The binder covered a mixed surface on the target, a bacterial polymerase nucleotidyl transferase domain-containing protein. At its center was a helix bearing both hydrophobic and acidic side chains, flanked by loops and a short strand.

Target sequence: MDKYKIISILRDNISFIKNKYGISKIGIFGSYSKNTQTDNSDIDLIIKFEKPIGLKYFELIDFLEEKLGKNVDVITEKGLEQIRIKSVSDSIRNEITYV

Starting nanobody: QVQLVESGGRLVQTGGSLRLSCAASGDTSSIRLMGWFRQAPGKEREFVAAIRSSGRNTYYADSVAGRFTISRDNAKNTVALQMNSLKPEDTAIYYCAALSRLSASSKYIYWGQGTQVTVSS

Computed backbone of the complex, before any changes:
């Protein structure tokens, strides 16, 4: 599992994810985006929602982990803004690859 | 079957803090995610926070990010929500929820009965 396979899986499912869960964009960051991952690395995802997702949030996480075969970490654009250490949030912004 | 029991809801003033707790019992080995949802009067139930059964991964709604912290005590199958910097808009019934997955096609979401949080100005 590498960056390009993750992007391919997400791209194959992007219309379904956008329509069912109401997201406007989804990207990867962290070790998979930088190609520094290990077999134990979680996949870091950033998601922007058009509307509060409500009850479907559990379904979204379960769907993504099922399709990717790995645990995922999900942050939102606002979650990124709440990171207190600015160098950490800036690093994440610079490494995001959107699908 | 999974049973969820919430506790800790009460009246607090704006800017205050509150800790909610949820204990899971029954068939807890199949739980993949636990978390909190809330419902204000006249609104749909909305997601607040979730934590994976491993306790490693957490997820937060935009409206609470940076103010709320979800945690899990794996030994007790208990999930807690620490709520800081409370605002009147946080007033709601808070429901504990658990996603249980028995197989790829057999998934259930279990709900607690809710605990009332009221934030006064």
């Amino acid at each position: 599992m590498d960056k390009y396979k993750i992007i391919s899986i997400l791209r194959d499912n992007i219309s379904f994810i956008k329509n069912k869960y109401g997201i406007s964009k989804i990207g990867i960051f962290g070790s998979y985006s930088k190609n520094t991952q290990t077999d134990n690395s979680d996949i870091d995802l950033i998601i922007k929602f058009e509307k509060p997702i409500g009850l479907k949030y559990f379904e979204l996480i379960d769907f993504l982990e099922e399709k990717l075969g790995k645990n995922v970490d999900v942050i939102t654009e606002k979650g990124l803004e709440q990171i207190r250490i600015k160098s950490v949030s800036d690093s994440i912004r610079n490494e995001i690859t959107y699908v | 079957q999974v049973q969820l029991v919430e506790s800790g809801g009460r009246l607090v003033q704006t800017g205050g803090s509150l800790r909610l707790s949820c204990a899971a019992s029954g068939d807890t080995s199949s739980i993949r995610l636990m978390g909190w949802f809330r419902q204000a009067p006249g609104k749909e139930r909305e997601f607040v926070a979730a934590i994976r059964s491993s306790g490693r991964n957490t997820y937060y709604a935009d409206s609470v990010a940076g103010r709320f912290t979800i945690s899990r005590d794996n030994a007790k199958n208990t999930v807690a929500l620490q709520m800081n910097s409370l605002k009147p808009e946080d007033t709601a019934i808070y429901y504990c929820a658990a996603l249980s997955r028995l197989s790829a096609s057999s998934k259930y979401i279990y709900w607690g009965q809710g605990t009332q949080v009221t934030v006064s100005s």

All structures and outcomes here came from computer prediction, with no experimental check. Numbering runs sequentially along each chain, without an antibody scheme. Each step was compared with the incumbent, the best design up to then.

## Step 1: Position 34

The CDR1 swap p.Met34Val left predicted binding essentially unchanged. Methionine had only grazed the target's Phe58, and the shorter valine made no steady contact. The starting design stayed.

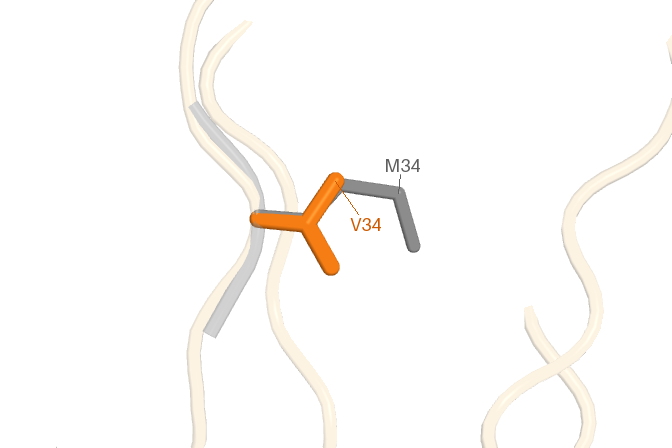
The p.Met34Val swap, old side chain gray and new orange, with no target residue (blue in later views) near enough to draw. Dashes in these pictures mark polar contacts in a single prediction; a bond that most other predictions lack is treated as absent in the text.

## Step 2: Positions 33 and 99

With p.Leu33Trp + p.Leu99Tyr, in CDR1 and CDR3, predicted affinity held level. Tryptophan added the target's Tyr57 to leucine's contacts with Phe58 and Ile61, and tyrosine hydrogen-bonded to target Asp62. Losses elsewhere, including binder Tyr59's bond to the target backbone, may have offset this. Neither swap was kept.

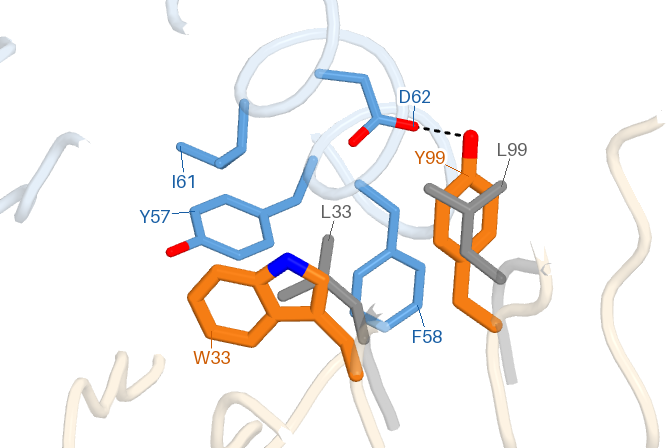
The p.Leu33Trp + p.Leu99Tyr swaps beside target Tyr57, Phe58, Ile61 and Asp62.

## Step 3: Positions 99 and 105

The CDR3 pair p.Leu99Tyr + p.Ser105Thr made a better predicted binder. Tyrosine preserved leucine's packing against target Phe58 and Asp62 while hydrogen-bonding to the latter, which also gained a salt bridge from binder Arg32. Position 105 had no steady contact either way, making tyrosine the likelier, though unproven, contributor. Both swaps were carried forward.

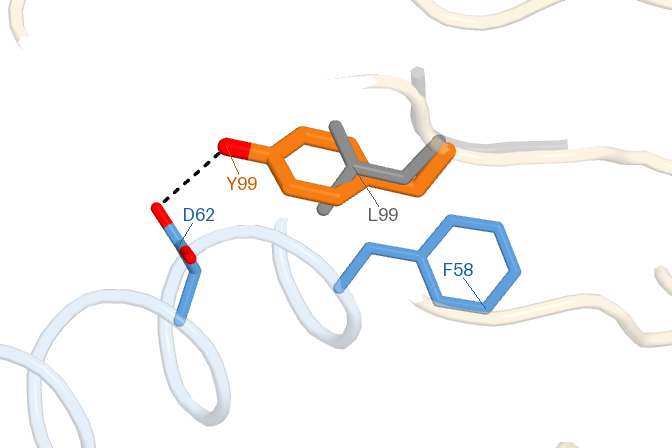
The p.Leu99Tyr swap with target Phe58 and Asp62.

## Step 4: Position 98

Predicted binding was much weaker after p.Ala98Pro in CDR3. Alanine had barely reached target Phe58, and the proline variant could not be placed reliably. Proline restricts the backbone and may have distorted the loop's base.

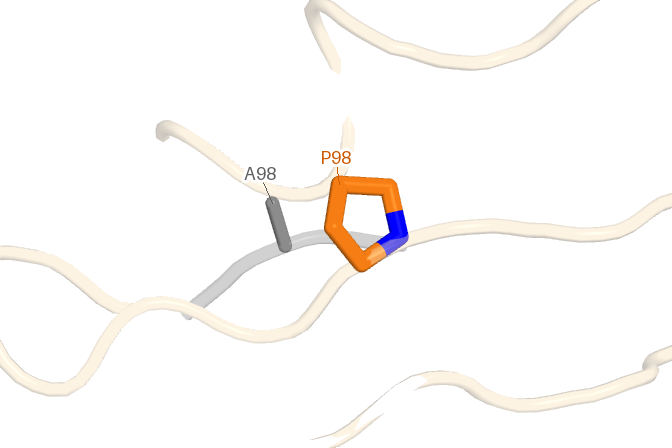
The p.Ala98Pro swap, with no target residue close enough to show.

## Step 5: Position 99

Introducing p.Tyr99Lys in CDR3 sharply decreased predicted affinity. Lysine might seem a natural partner for target Asp62, but no trustworthy pose emerged. It probably could not replace the hydrophobic bulk that tyrosine, or leucine earlier, had laid against target Phe58.

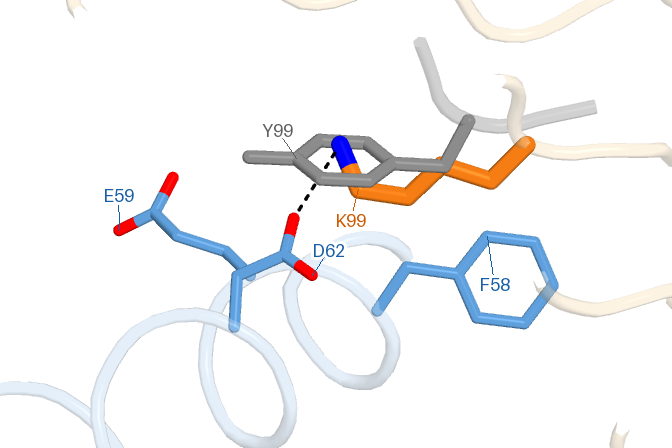
The p.Tyr99Lys swap near target Phe58, Glu59 and Asp62.

## Step 6: Positions 33 and 59

Combining p.Leu33Met + p.Tyr59Phe, in CDR1 and CDR2, made little difference to predicted binding. Methionine covered target Phe58 and Ile61 as leucine had. Lacking a hydroxyl, phenylalanine lost the hydrogen bond to the target's Val72 backbone but found new packing on Phe49, Ile75 and Thr76. Binder Arg52 picked up a bond to that backbone, perhaps compensating. The incumbent stood.

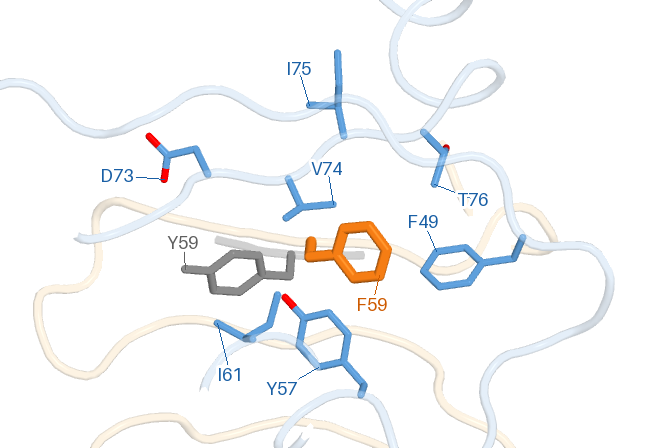
The p.Tyr59Phe swap among target residues including Phe49, Tyr57, Val74, Ile75 and Thr76.

## Step 7: Position 57

The CDR2 swap p.Asn57Trp gave a poorer predicted binder. Asparagine had hydrogen-bonded to target Asp42 and Asp73, whereas tryptophan lay against Asp73, Ile75, Ile83 and Ile92. The extra hydrophobic contact apparently did not repay leaving those carboxylates without their partner.

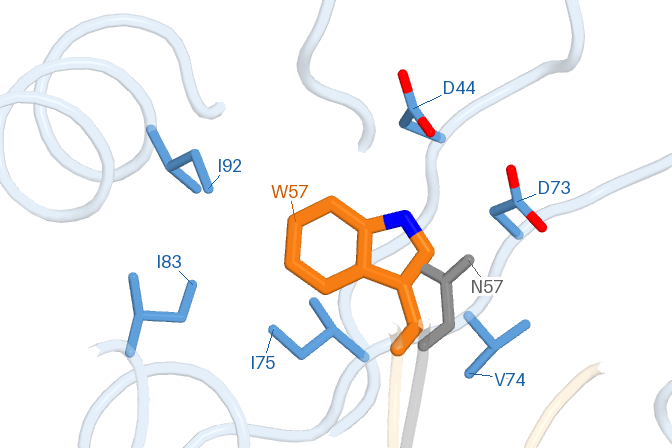
The p.Asn57Trp swap, old binder overlaid on the new pose, with target residues including Asp73, Ile75, Ile83 and Ile92.

## Step 8: Positions 54 and 99

Predicted affinity decreased with p.Ser54Asn + p.Tyr99Leu, in CDR2 and CDR3. Asparagine merely brushed target Asn71, where serine had made no steady contact. Leucine still met target Phe58 but lost hold of Asp62, which supported a role for tyrosine's hydroxyl without isolating it.

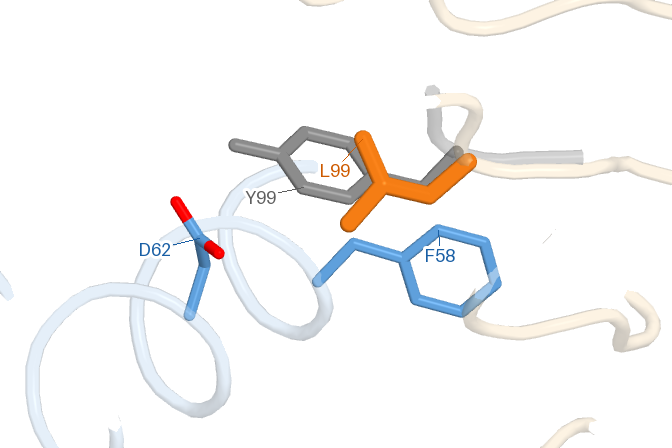
The p.Tyr99Leu swap with target Phe58 and Asp62.

## Step 9: Positions 32 and 99

For p.Arg32Lys + p.Tyr99Trp, in CDR1 and CDR3, predicted binding was weaker. The nanobody took a different pose, in which position 32 lost its salt bridges to target Asp62 and Glu65. Tryptophan met target Leu55 instead of Phe58 and Asp62, and may have been too bulky for tyrosine's place.

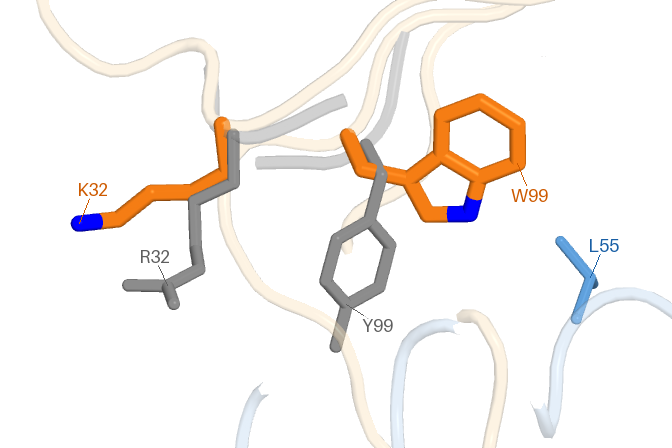
The p.Arg32Lys + p.Tyr99Trp swaps, old binder overlaid on the new pose, with target Leu55.

## Step 10: Positions 32 and 109

The pairing p.Arg32Lys + p.Ile109Thr, in CDR1 and CDR3, produced a far better predicted binder. Lysine retained arginine's salt bridges to target Asp62 and Glu65, so it need not have caused the previous step's change of pose. Threonine settled against target Phe58, which isoleucine had only skimmed. These modest differences did not explain so large a gain, and neither swap could claim it alone. Both joined the incumbent.

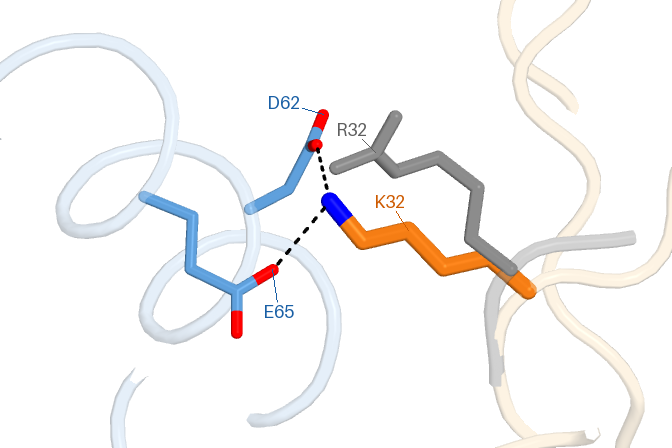
The p.Arg32Lys swap facing target Asp62 and Glu65.

## Step 11: Position 34

Tried on this incumbent, p.Met34Val in CDR1 increased predicted affinity and was kept. Both side chains barely reached target Phe58, so contacts offered no explanation. The contrast with step 1 suggested that the effect depended on the swaps made since.

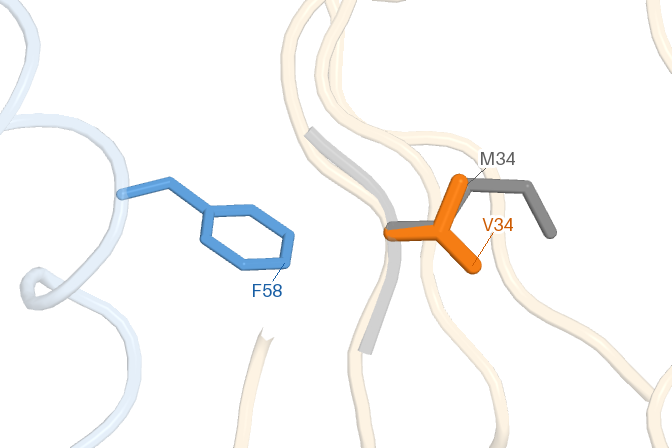
The p.Met34Val swap near target Phe58.

## Step 12: Position 53

A much poorer predicted binder came from p.Ser53Trp in CDR2. Neither residue made steady contact with the target, yet the pose changed. The large ring may have disturbed the loop carrying binder Arg52 and Asn57.

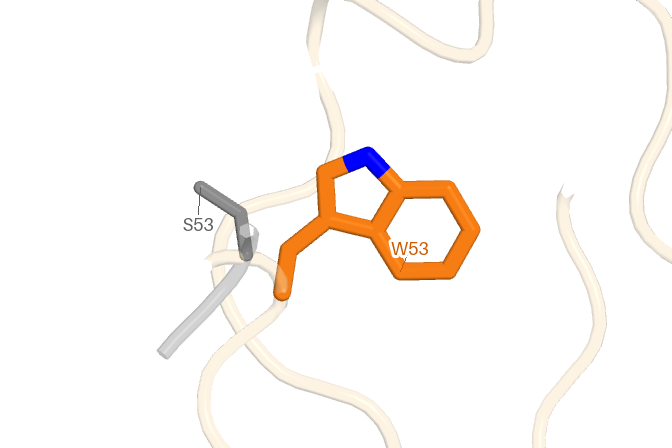
The p.Ser53Trp swap, with no target residue within drawing range.

## Step 13: Positions 101 and 109

Predicted affinity barely moved with p.Arg101Ile + p.Thr109Leu, both in CDR3. Isoleucine gave up arginine's salt bridges to target Asp62 and Glu66, while leucine rested on Phe58 as threonine had. Either those bridges were dispensable, or packing made up for them, since binder Ala50 also met Phe58. The incumbent remained.

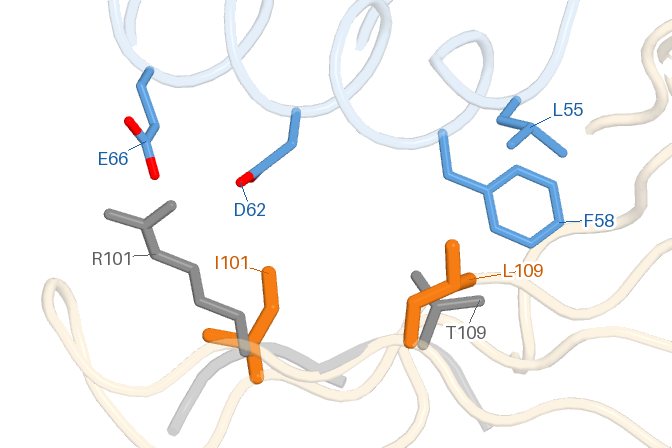
The p.Arg101Ile + p.Thr109Leu swaps with target Leu55, Phe58, Asp62 and Glu66.

## Step 14: Positions 57 and 58

In CDR2, p.Asn57Gln + p.Thr58Asn made predicted binding far weaker. Glutamine, one carbon longer than asparagine, kept the hydrogen bond to target Asp42 but lost the one to Asp73. Binder position 58 also lost a faint contact with target Val74. Reach seemed to matter at 57, though either swap could have contributed.

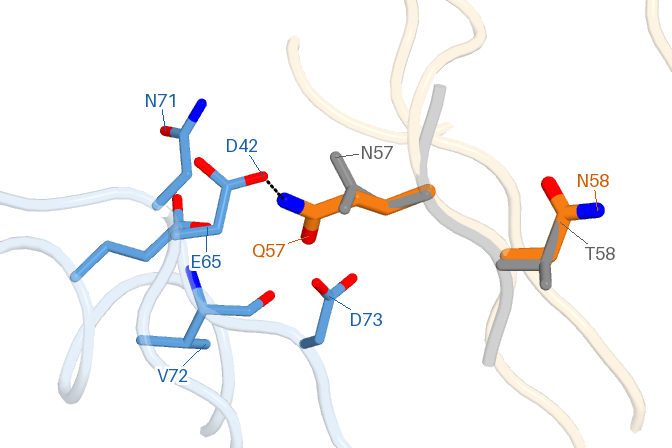
The p.Asn57Gln + p.Thr58Asn swaps with target Asp42, Glu65, Asn71, Val72 and Asp73.

## Step 15: Positions 57 and 59

Predicted affinity fell steeply with the CDR2 swaps p.Asn57Leu + p.Tyr59Arg. Arginine preserved tyrosine's contacts, adding a salt bridge to target Asp73 and a hydrogen bond to Tyr57. Leucine, however, could not hydrogen-bond to target Asp42 or Asp73. Its loss of those bonds was a plausible cause, given the other replacements of binder Asn57.

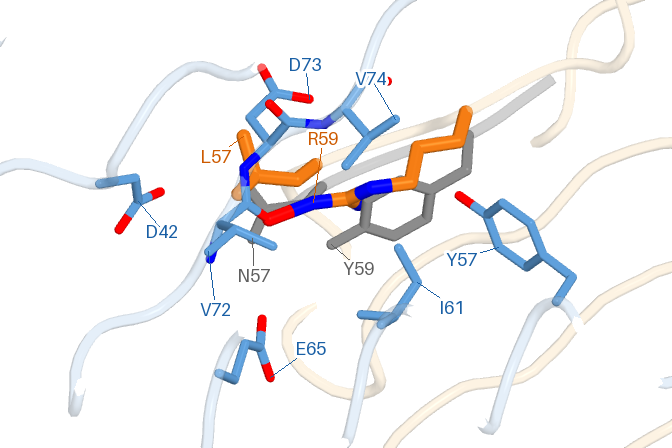
The p.Asn57Leu + p.Tyr59Arg swaps with target residues including Asp42, Tyr57, Val72 and Asp73.

## Step 16: Positions 59 and 97

With p.Tyr59Phe + p.Ala97Ser, in CDR2 and CDR3, predicted binding was much weaker. The pose shifted, and phenylalanine left the target's Val72–Val74 strand, touching only Ile53 and Tyr57. Serine lost alanine's contact with target Phe58. Because phenylalanine had been tolerated in step 6, the polar serine or the combination may have been responsible.

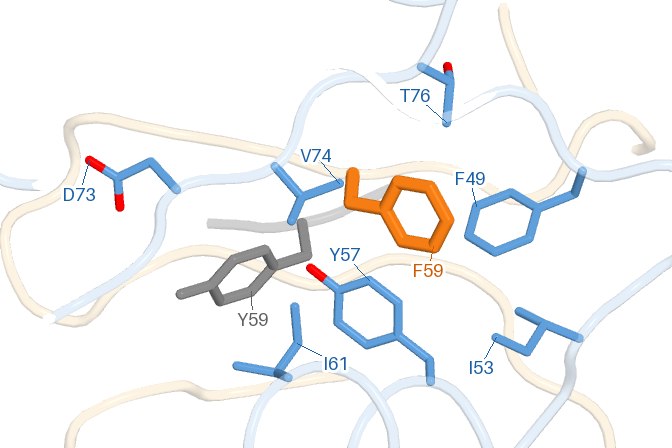
The p.Tyr59Phe swap with target residues including Ile53, Tyr57, Asp73 and Val74.

## What this target wants

The best design was the incumbent from step 11, carrying p.Arg32Lys + p.Met34Val + p.Leu99Tyr + p.Ser105Thr + p.Ile109Thr. It was a far better predicted binder than the start, with a confidently modelled interface.

Final nanobody: QVQLVESGGRLVQTGGSLRLSCAASGDTSSIKLVGWFRQAPGKEREFVAAIRSSGRNTYYADSVAGRFTISRDNAKNTVALQMNSLKPEDTAIYYCAAYSRLSATSKYTYWGQGTQVTVSS

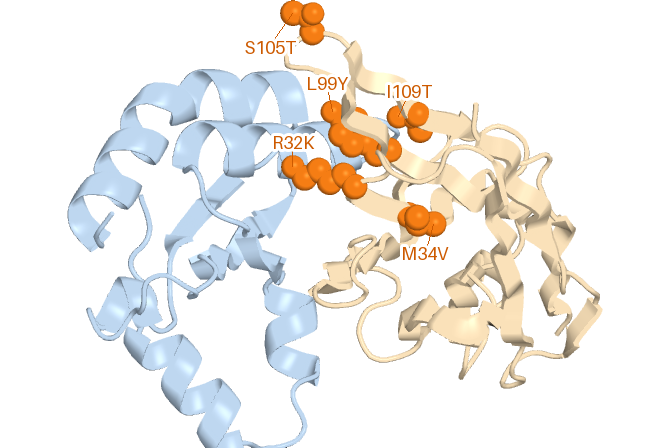
The final complex, target pale blue and binder pale orange, with side chains that differ from the start as orange spheres.

The predictions favored covering the target's hydrophobic center. Binder Leu33, Phe37, Ala97, Tyr99 and Thr109 surrounded target Phe58, while framework Phe37, Arg45, Phe47 and Trp111 covered the neighboring Ile53–Tyr57 stretch. Tyrosine suited binder position 99, apparently by combining packing with a hydrogen bond.

The acidic rim was met by positive charges, with binder Lys32, Arg52, Arg101 and Lys107 pairing with target Asp62, Glu65 and Glu66, although Arg101 looked replaceable. Beside the strand, the predictions favored a short hydrogen-bond donor, binder Asn57, bridging target Asp42 and Asp73, with binder Tyr59 bonded to the Val72 backbone.

They argued against replacing binder Asn57, and against tryptophan at 53, proline at 98 and lysine at 99. Extra contacts alone did not ensure stronger predicted binding.